The target is a nuclear transport factor 2 family protein from Nocardia cyriacigeorgica.

Target sequence: MASRSSTASFSPDVADTVRLDYTSLNGGEPVTVTPAQIVAAWRETLGGFDATQHLLGNHLVTVDGDRAVCTASFQATHRKSDAVGACLWTLGGTYRFDLVRAGGAWQISGVVMTATWGDGNRALLP

Starting nanobody, numbered sequentially along the chain: QVKLEESGGGLVQAGGSLRLSCAASGRTFSINRVGWFRQTPGKERELVAAIYFRTGRTHYADSVKGRFTISRDNAKSTVYLQMNSLKPEDTAVYYCAAGYFAPSYSYWGPGTQVTVSS

Here is the predicted structure of the unmutated complex.
Amino acid sequence: MASRSSTASFSPDVADTVRLDYTSLNGGEPVTVTPAQIVAAWRETLGGFDATQHLLGNHLVTVDGDRAVCTASFQATHRKSDAVGACLWTLGGTYRFDLVRAGGAWQISGVVMTATWGDGNRALLP
Amino acid sequence: QVKLEESGGGLVQAGGSLRLSCAASGRTFSINRVGWFRQTPGKERELVAAIYFRTGRTHYADSVKGRFTISRDNAKSTVYLQMNSLKPEDTAVYYCAAGYFAPSYSYWGPGTQVTVSS
């Protein structure tokens, strides 16, 4: 689960469907999914680790009418104490969150994750 | 790389059943989940079912719960979608897709048509 630490003045909901583009990590195509499907995928991805810390910072928000974009840097560290070799894997990069205003509330309608570096025991991402 | 091939699509009357298969070949140990997506013309692909290899857990879209079952044959690197009580609304091209990390799906099959007639 992506963790958001924000100093921005709003806390948006998530739209009924969200376009996810994580293609920088493993290729493939963007997908459109529901919030429940996002949570399920993250729970299964992260549930094998003893600990995860997903930190976001450097938030920049640009608002244009009923649309907004939030960019942030992230650093996501994953720990598995019973690993063969080192017990940490860290992935870094940027997020872009696309937002739309609907019914008076901001909603995240899209997420692009761009992974730019990784460090540690890559085997933890089997 | 991983290659995915669907089979088992076709024409079926409403109320009937079909079983789709997704055969995986290549570096299949790099797959942590398989999802079945469906797409109708003019609409985006919708995830209808997923199975997670590490835990064996499954997840379904509300529109198919109780009617569709996703399962895996570990010995054959094959994932199945059993589709029961089919409705005309289930008519679509069905794709299997495989992912590893995060909510992404990196590998996609070419798709198989399912047509449900009344």

All structures and binding outcomes here are computed predictions, not laboratory measurements.

## Trial 1: Ser30 and Tyr100

What do Ser30Leu and Tyr100Ser do to the binder? In CDR1, Ser30 grazes target Pro126, while Tyr100 in CDR3 rests against target Leu125 and Pro126 and hydrogen-bonds to the Leu125 backbone.

Predicted binding is weaker, so the starting design remains the reference, the best so far. No reliable pose emerges, though serine is probably too short to replace the ring's contacts.

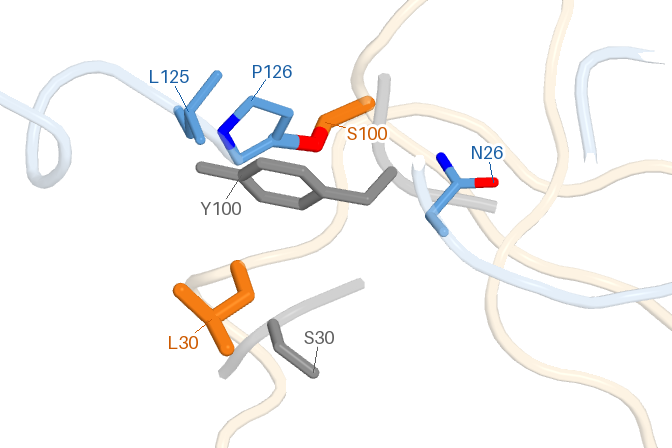
Tyr100Ser and Ser30Leu, with old side chains gray, new ones orange, and target Asn26, Leu125 and Pro126 blue. Only one of the repeated predictions is pictured each time, with dashes for its possible hydrogen bonds; the text goes by what most predictions agree on, which may be fewer bonds.

## Trial 2: Ala102 and Pro103

How does CDR3 respond to Ala102Pro and Pro103Gly? Both original residues touch target Tyr22 and Trp42. Pro103 also reaches target Leu20, and the Ala102 backbone hydrogen-bonds to target Thr45.

The variant ranks worse and cannot be placed confidently. Moving a rigid proline and adding a flexible glycine may reshape the loop.

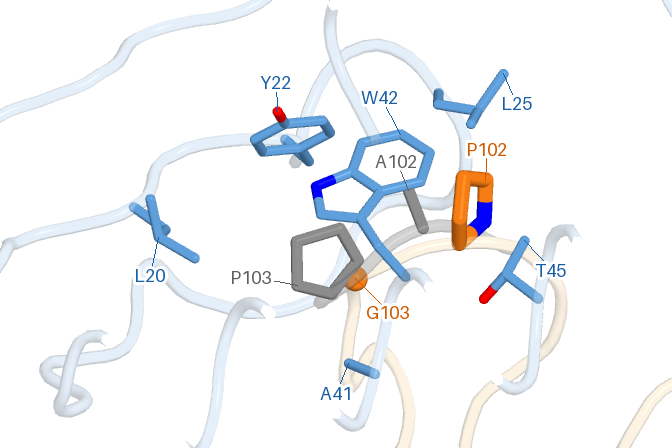
Ala102Pro and Pro103Gly, overlaid on the reference pose near target Tyr22, Trp42 and Thr45.

## Trial 3: Tyr52 and Tyr105

What about Tyr52Lys with Tyr105Gln? In CDR2, Tyr52 lies on the target's helical Ala40, Ala41 and Glu44. Binder Tyr105 only skims target Gly27 through Glu29, and Val31.

The predicted effect is negative, with no dependable pose. Lysine could complement the glutamate's charge, but may cover the alanines less well than a flat ring.

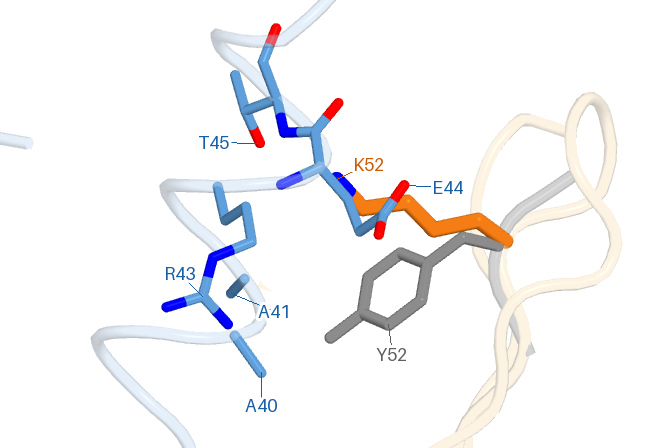
Tyr52Lys, overlaid on the reference pose beside target Ala40, Ala41 and Glu44.

## Trial 4: Arg54 and Tyr100

What follows from Arg54Lys and Tyr100Asn? Binder Arg54 forms a salt bridge with target Glu44, hydrogen-bonds to its backbone and touches Gly47. Tyr100 contacts target Leu125 and Pro126.

The pair is predicted to be neutral and is not kept. Lys54 hydrogen-bonds to target Glu44 and Gly47, while Asn100 bonds to target Asn26 and touches Pro126. These contacts may offset losses, including the salt bridge from binder Arg45 to target Glu29.

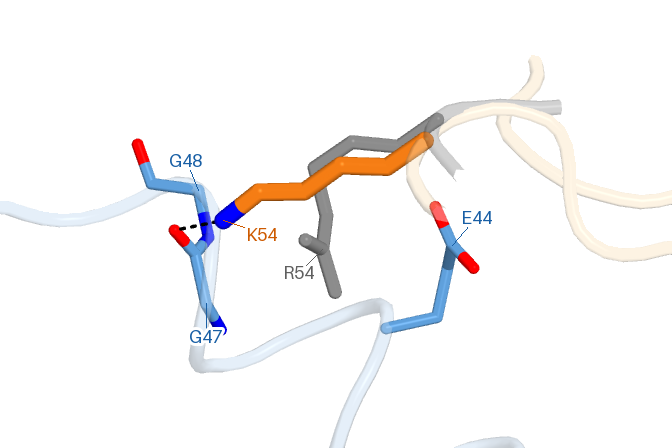
Arg54Lys near target Glu44, Gly47 and Gly48, with the reference overlaid on the new pose.

## Trial 5: Arg33 and Tyr52

How do Arg33Tyr and Tyr52Ser fare? Arg33 in CDR1 hardly reaches target Thr45, whereas Tyr52 covers target Ala40, Ala41 and Glu44.

They rank worse, and the pose is uncertain. A small serine may leave that stretch of helix uncovered.

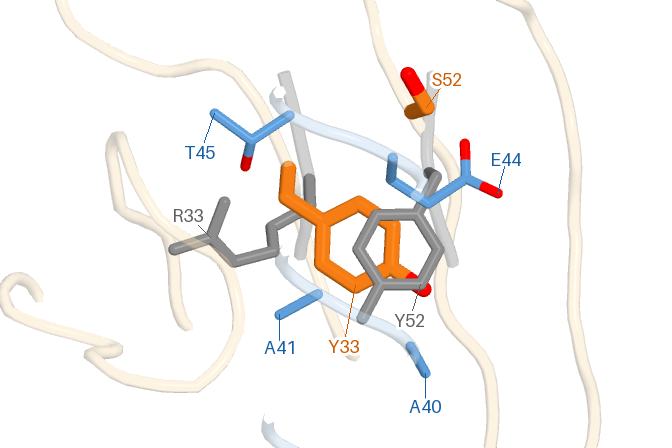
Tyr52Ser and Arg33Tyr beside target Ala40, Ala41, Glu44 and Thr45.

## Trial 6: Tyr52 and His59

What if CDR2 takes on charges through Tyr52Arg and His59Asp? His59 touches target Gln37 and Ala40, on the same helix that Tyr52 contacts.

The combination is predicted to be deleterious, with no convincing pose. Charged groups may be poorly compensated for shedding water against alanines.

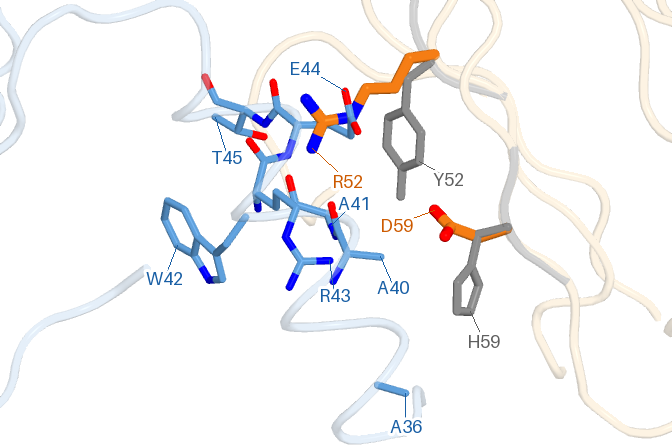
Tyr52Arg and His59Asp, overlaid on the reference pose along target Ala36, Ala40 and Glu44.

## Trial 7: Ala102 and Ser106

What does extra bulk from Ala102Leu and Ser106Thr do? Binder Ala102 contacts target Tyr22, Trp42 and Thr45. Ser106 leans on target Asn26 and hydrogen-bonds to its backbone.

Predicted binding weakens, and placement is unreliable. Leucine may be too large to fit beside the target's rings.

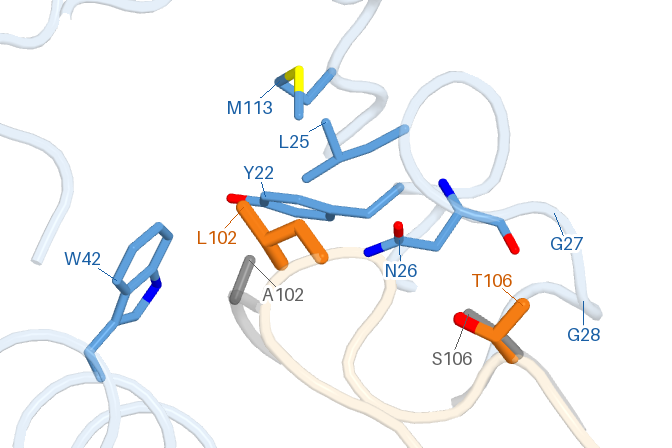
Ala102Leu and Ser106Thr, overlaid on the reference pose near target Tyr22, Asn26 and Trp42.

## Trial 8: Arg33 and Pro103

Where do Arg33Phe and Pro103Leu lead? Binder Arg33 brushes target Thr45, and Pro103 sits against target Leu20, Tyr22 and Trp42.

Predicted binding is much stronger, and this becomes the reference. Leu103 meets target Leu20, Ile38 and Ala41, while Phe33 makes no lasting contact. Framework Trp108 gains contact with target Glu29 as binder Arg45 loses its salt bridge there. Leucine plausibly fills the hydrophobic patch better, although an indirect contribution from Phe33 remains possible.

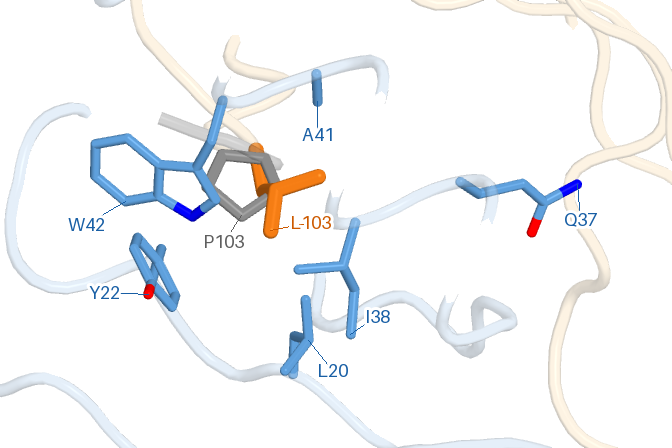
Pro103Leu among target Leu20, Tyr22, Ile38, Ala41 and Trp42.

## Trial 9: Ala102 and Leu103

How does this reference take Ala102Asp and Leu103Val? Ala102 now contacts target Trp42 and Thr45, and Leu103 touches target Leu20, Ile38 and Ala41.

The predicted effect is strongly negative, with no trustworthy pose. Burying aspartate is probably costly, and valine has less reach than leucine.

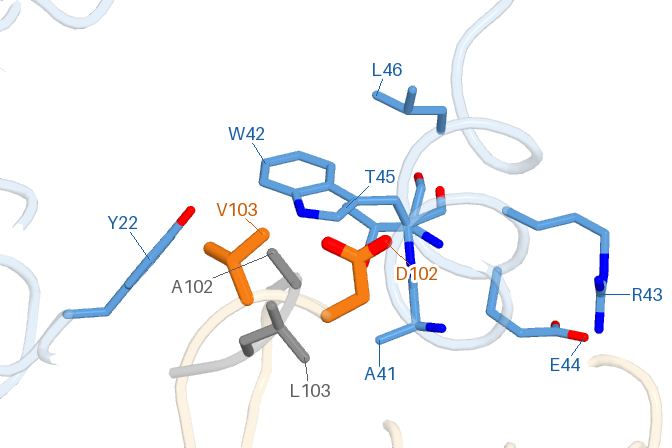
Leu103Val and Ala102Asp, overlaid on the reference pose near target Ala41, Trp42 and Thr45.

## Trial 10: Ser104 and Ser106

What happens with Ser104Gly and Ser106Gly? Binder Ser104 grazes target Tyr22, Leu25 and Asn26, while Ser106 hydrogen-bonds to the Asn26 backbone.

This design ranks far worse. Both glycines merely skim the target loop, the hydrogen bond disappears, and binder Trp108 loses target Glu29. Added flexibility may compound those losses.

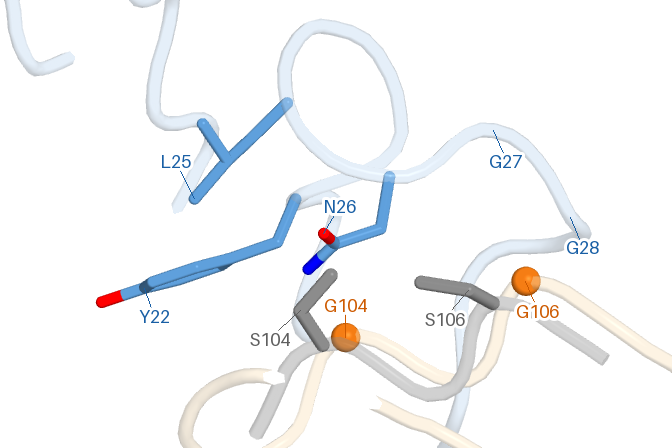
Ser106Gly and Ser104Gly beside target Tyr22 and Leu25 through Gly28.

## Trial 11: Tyr52 and Thr55

How do the aliphatic substitutions Tyr52Val and Thr55Leu affect CDR2? Tyr52 touches target Ala41 and Glu44, and Thr55 hydrogen-bonds to that glutamate.

Predicted binding is much weaker, and the pose is unresolved. Losing both hydroxyls may leave the target's carboxylate in overly greasy surroundings.

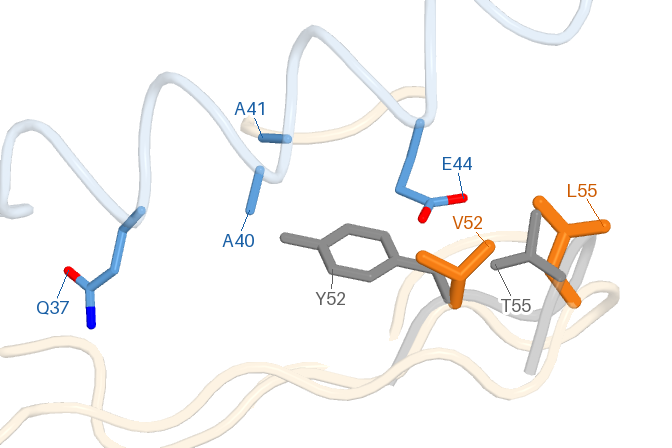
Tyr52Val and Thr55Leu, overlaid on the reference pose by target Ala41 and Glu44.

## Trial 12: Tyr52 and Phe101

What comes of Tyr52Asn with Phe101Trp? Binder Tyr52 rests on target Ala41 and Glu44, while Phe101 nestles among target Leu25, Trp42, Thr45 and Leu125.

The pair is predicted to be highly deleterious, and no clear binding mode appears. Lost helix coverage or crowding by tryptophan could be responsible.

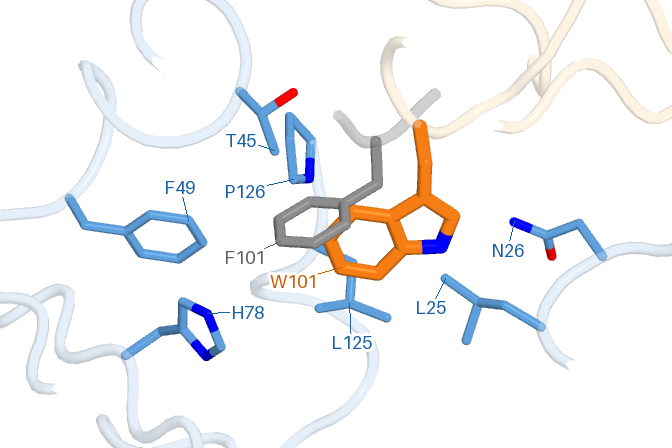
Phe101Trp among target Leu25, Thr45, His78 and Leu125.

## Trial 13: Phe101 and Ser104

And Phe101Val with Ser104Asn? The binder's phenylalanine contacts target Leu25, Trp42, Thr45 and Leu125, while its serine lightly brushes target Tyr22, Leu25 and Asn26.

The predicted effect is positive, and both substitutions join the reference. Val101 keeps only target Leu25, but Asn104 lies against target Tyr22 and hydrogen-bonds to the Asn26 and Gly27 backbone. An amide suits exposed loop backbone, which may outweigh the lost ring contacts.

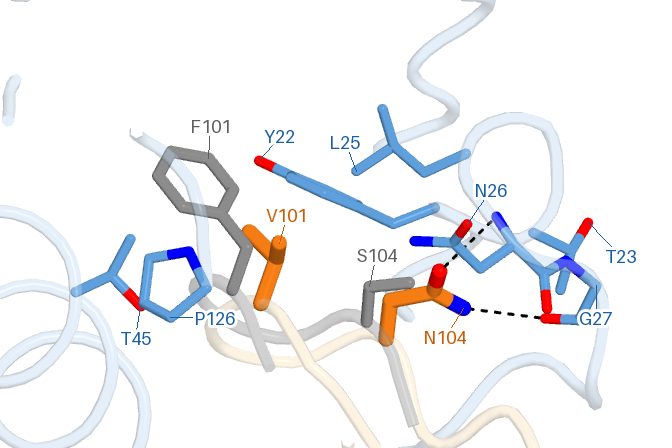
Phe101Val and Ser104Asn near target Tyr22, Leu25, Asn26 and Gly27.

## Trial 14: Arg54 and Ser106

What is the effect of Arg54Ile and Ser106Trp? Binder Arg54 pairs with target Glu44 and touches Gly47 and Gly48. Ser106 hydrogen-bonds to the backbone of target Asn26.

The variant ranks far worse, without a credible pose. Isoleucine cannot form the salt bridge, and tryptophan may crowd the target loop.

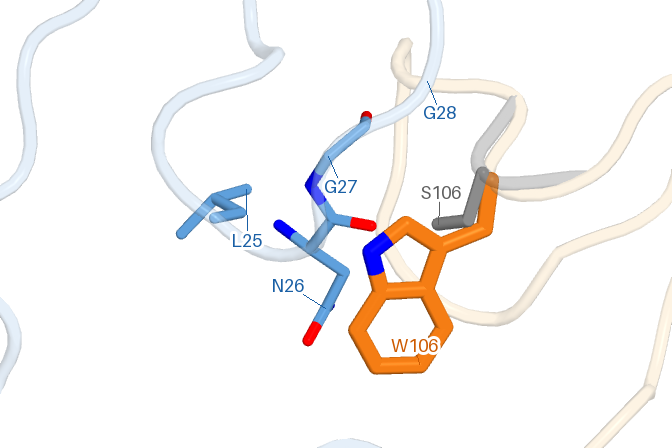
Ser106Trp, overlaid on the reference pose beside target Leu25 through Gly28.

## Trial 15: Tyr100 and Leu103

How do Tyr100Lys and Leu103Ile compare with the reference? Tyr100 now touches target Asn26 and Pro126, and Leu103 contacts target Leu20, Val33, Ile38 and Ala41.

They are predicted to be beneficial and are kept. Lys100 retains target Pro126, while Ile103 settles against target Tyr22, Ala41 and Trp42. Binder Val101 and Tyr105 gain contacts with target Thr45 and Val31 respectively, suggesting that CDR3 seats better as a whole.

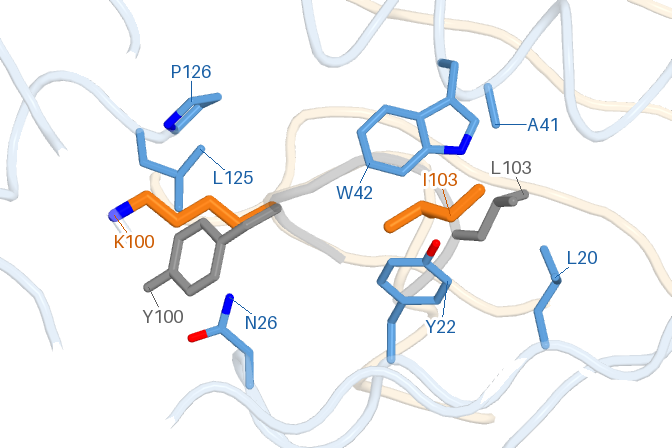
Leu103Ile and Tyr100Lys near target Tyr22, Ala41, Trp42 and Pro126.

## What the predictions favor

The best design ranks far better than the start and has a confidently predicted interface. It carries Arg33Phe, Tyr100Lys, Phe101Val, Pro103Ile and Ser104Asn.

Final sequence: QVKLEESGGGLVQAGGSLRLSCAASGRTFSINFVGWFRQTPGKERELVAAIYFRTGRTHYADSVKGRFTISRDNAKSTVYLQMNSLKPEDTAVYYCAAGKVAINYSYWGPGTQVTVSS

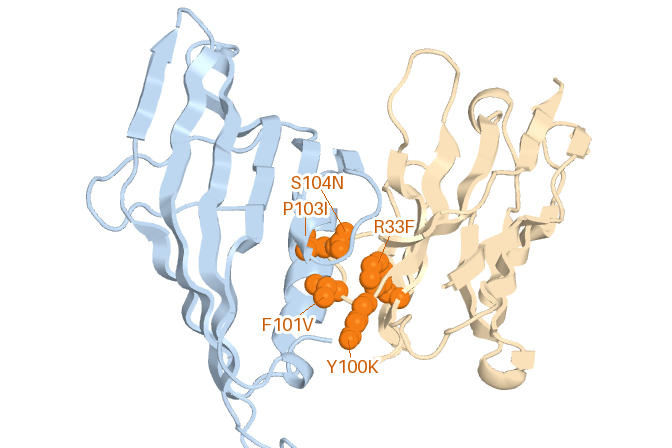
The final complex, with the target pale blue, the binder pale orange and side chains that differ from the start as orange spheres.

Substitutions came in pairs, so individual preferences are inferences. In CDR3, the predictions favor a small Ala102 and leucine or isoleucine at 103, facing the hydrophobic patch around target Ala41. Compact polar residues, Asn104 and Ser106, suit the target backbone around Asn26. Positions 100 and 101 need not be aromatic.

In CDR2, they favor keeping Tyr52 and His59 against the helix, with positive Arg54 and Arg57 and hydrogen-bonding Thr55 around target Glu44. Lysine appears tolerable at 54. The untested framework residues Phe37, Leu47 and Trp108 cover target Val31 and Val33.

The predictions argue against replacing Tyr52 with nonaromatic residues, enlarging or charging Ala102, putting glycines into this stretch of CDR3, adding bulk at 106, or giving target Glu44 hydrophobic neighbors in place of polar ones.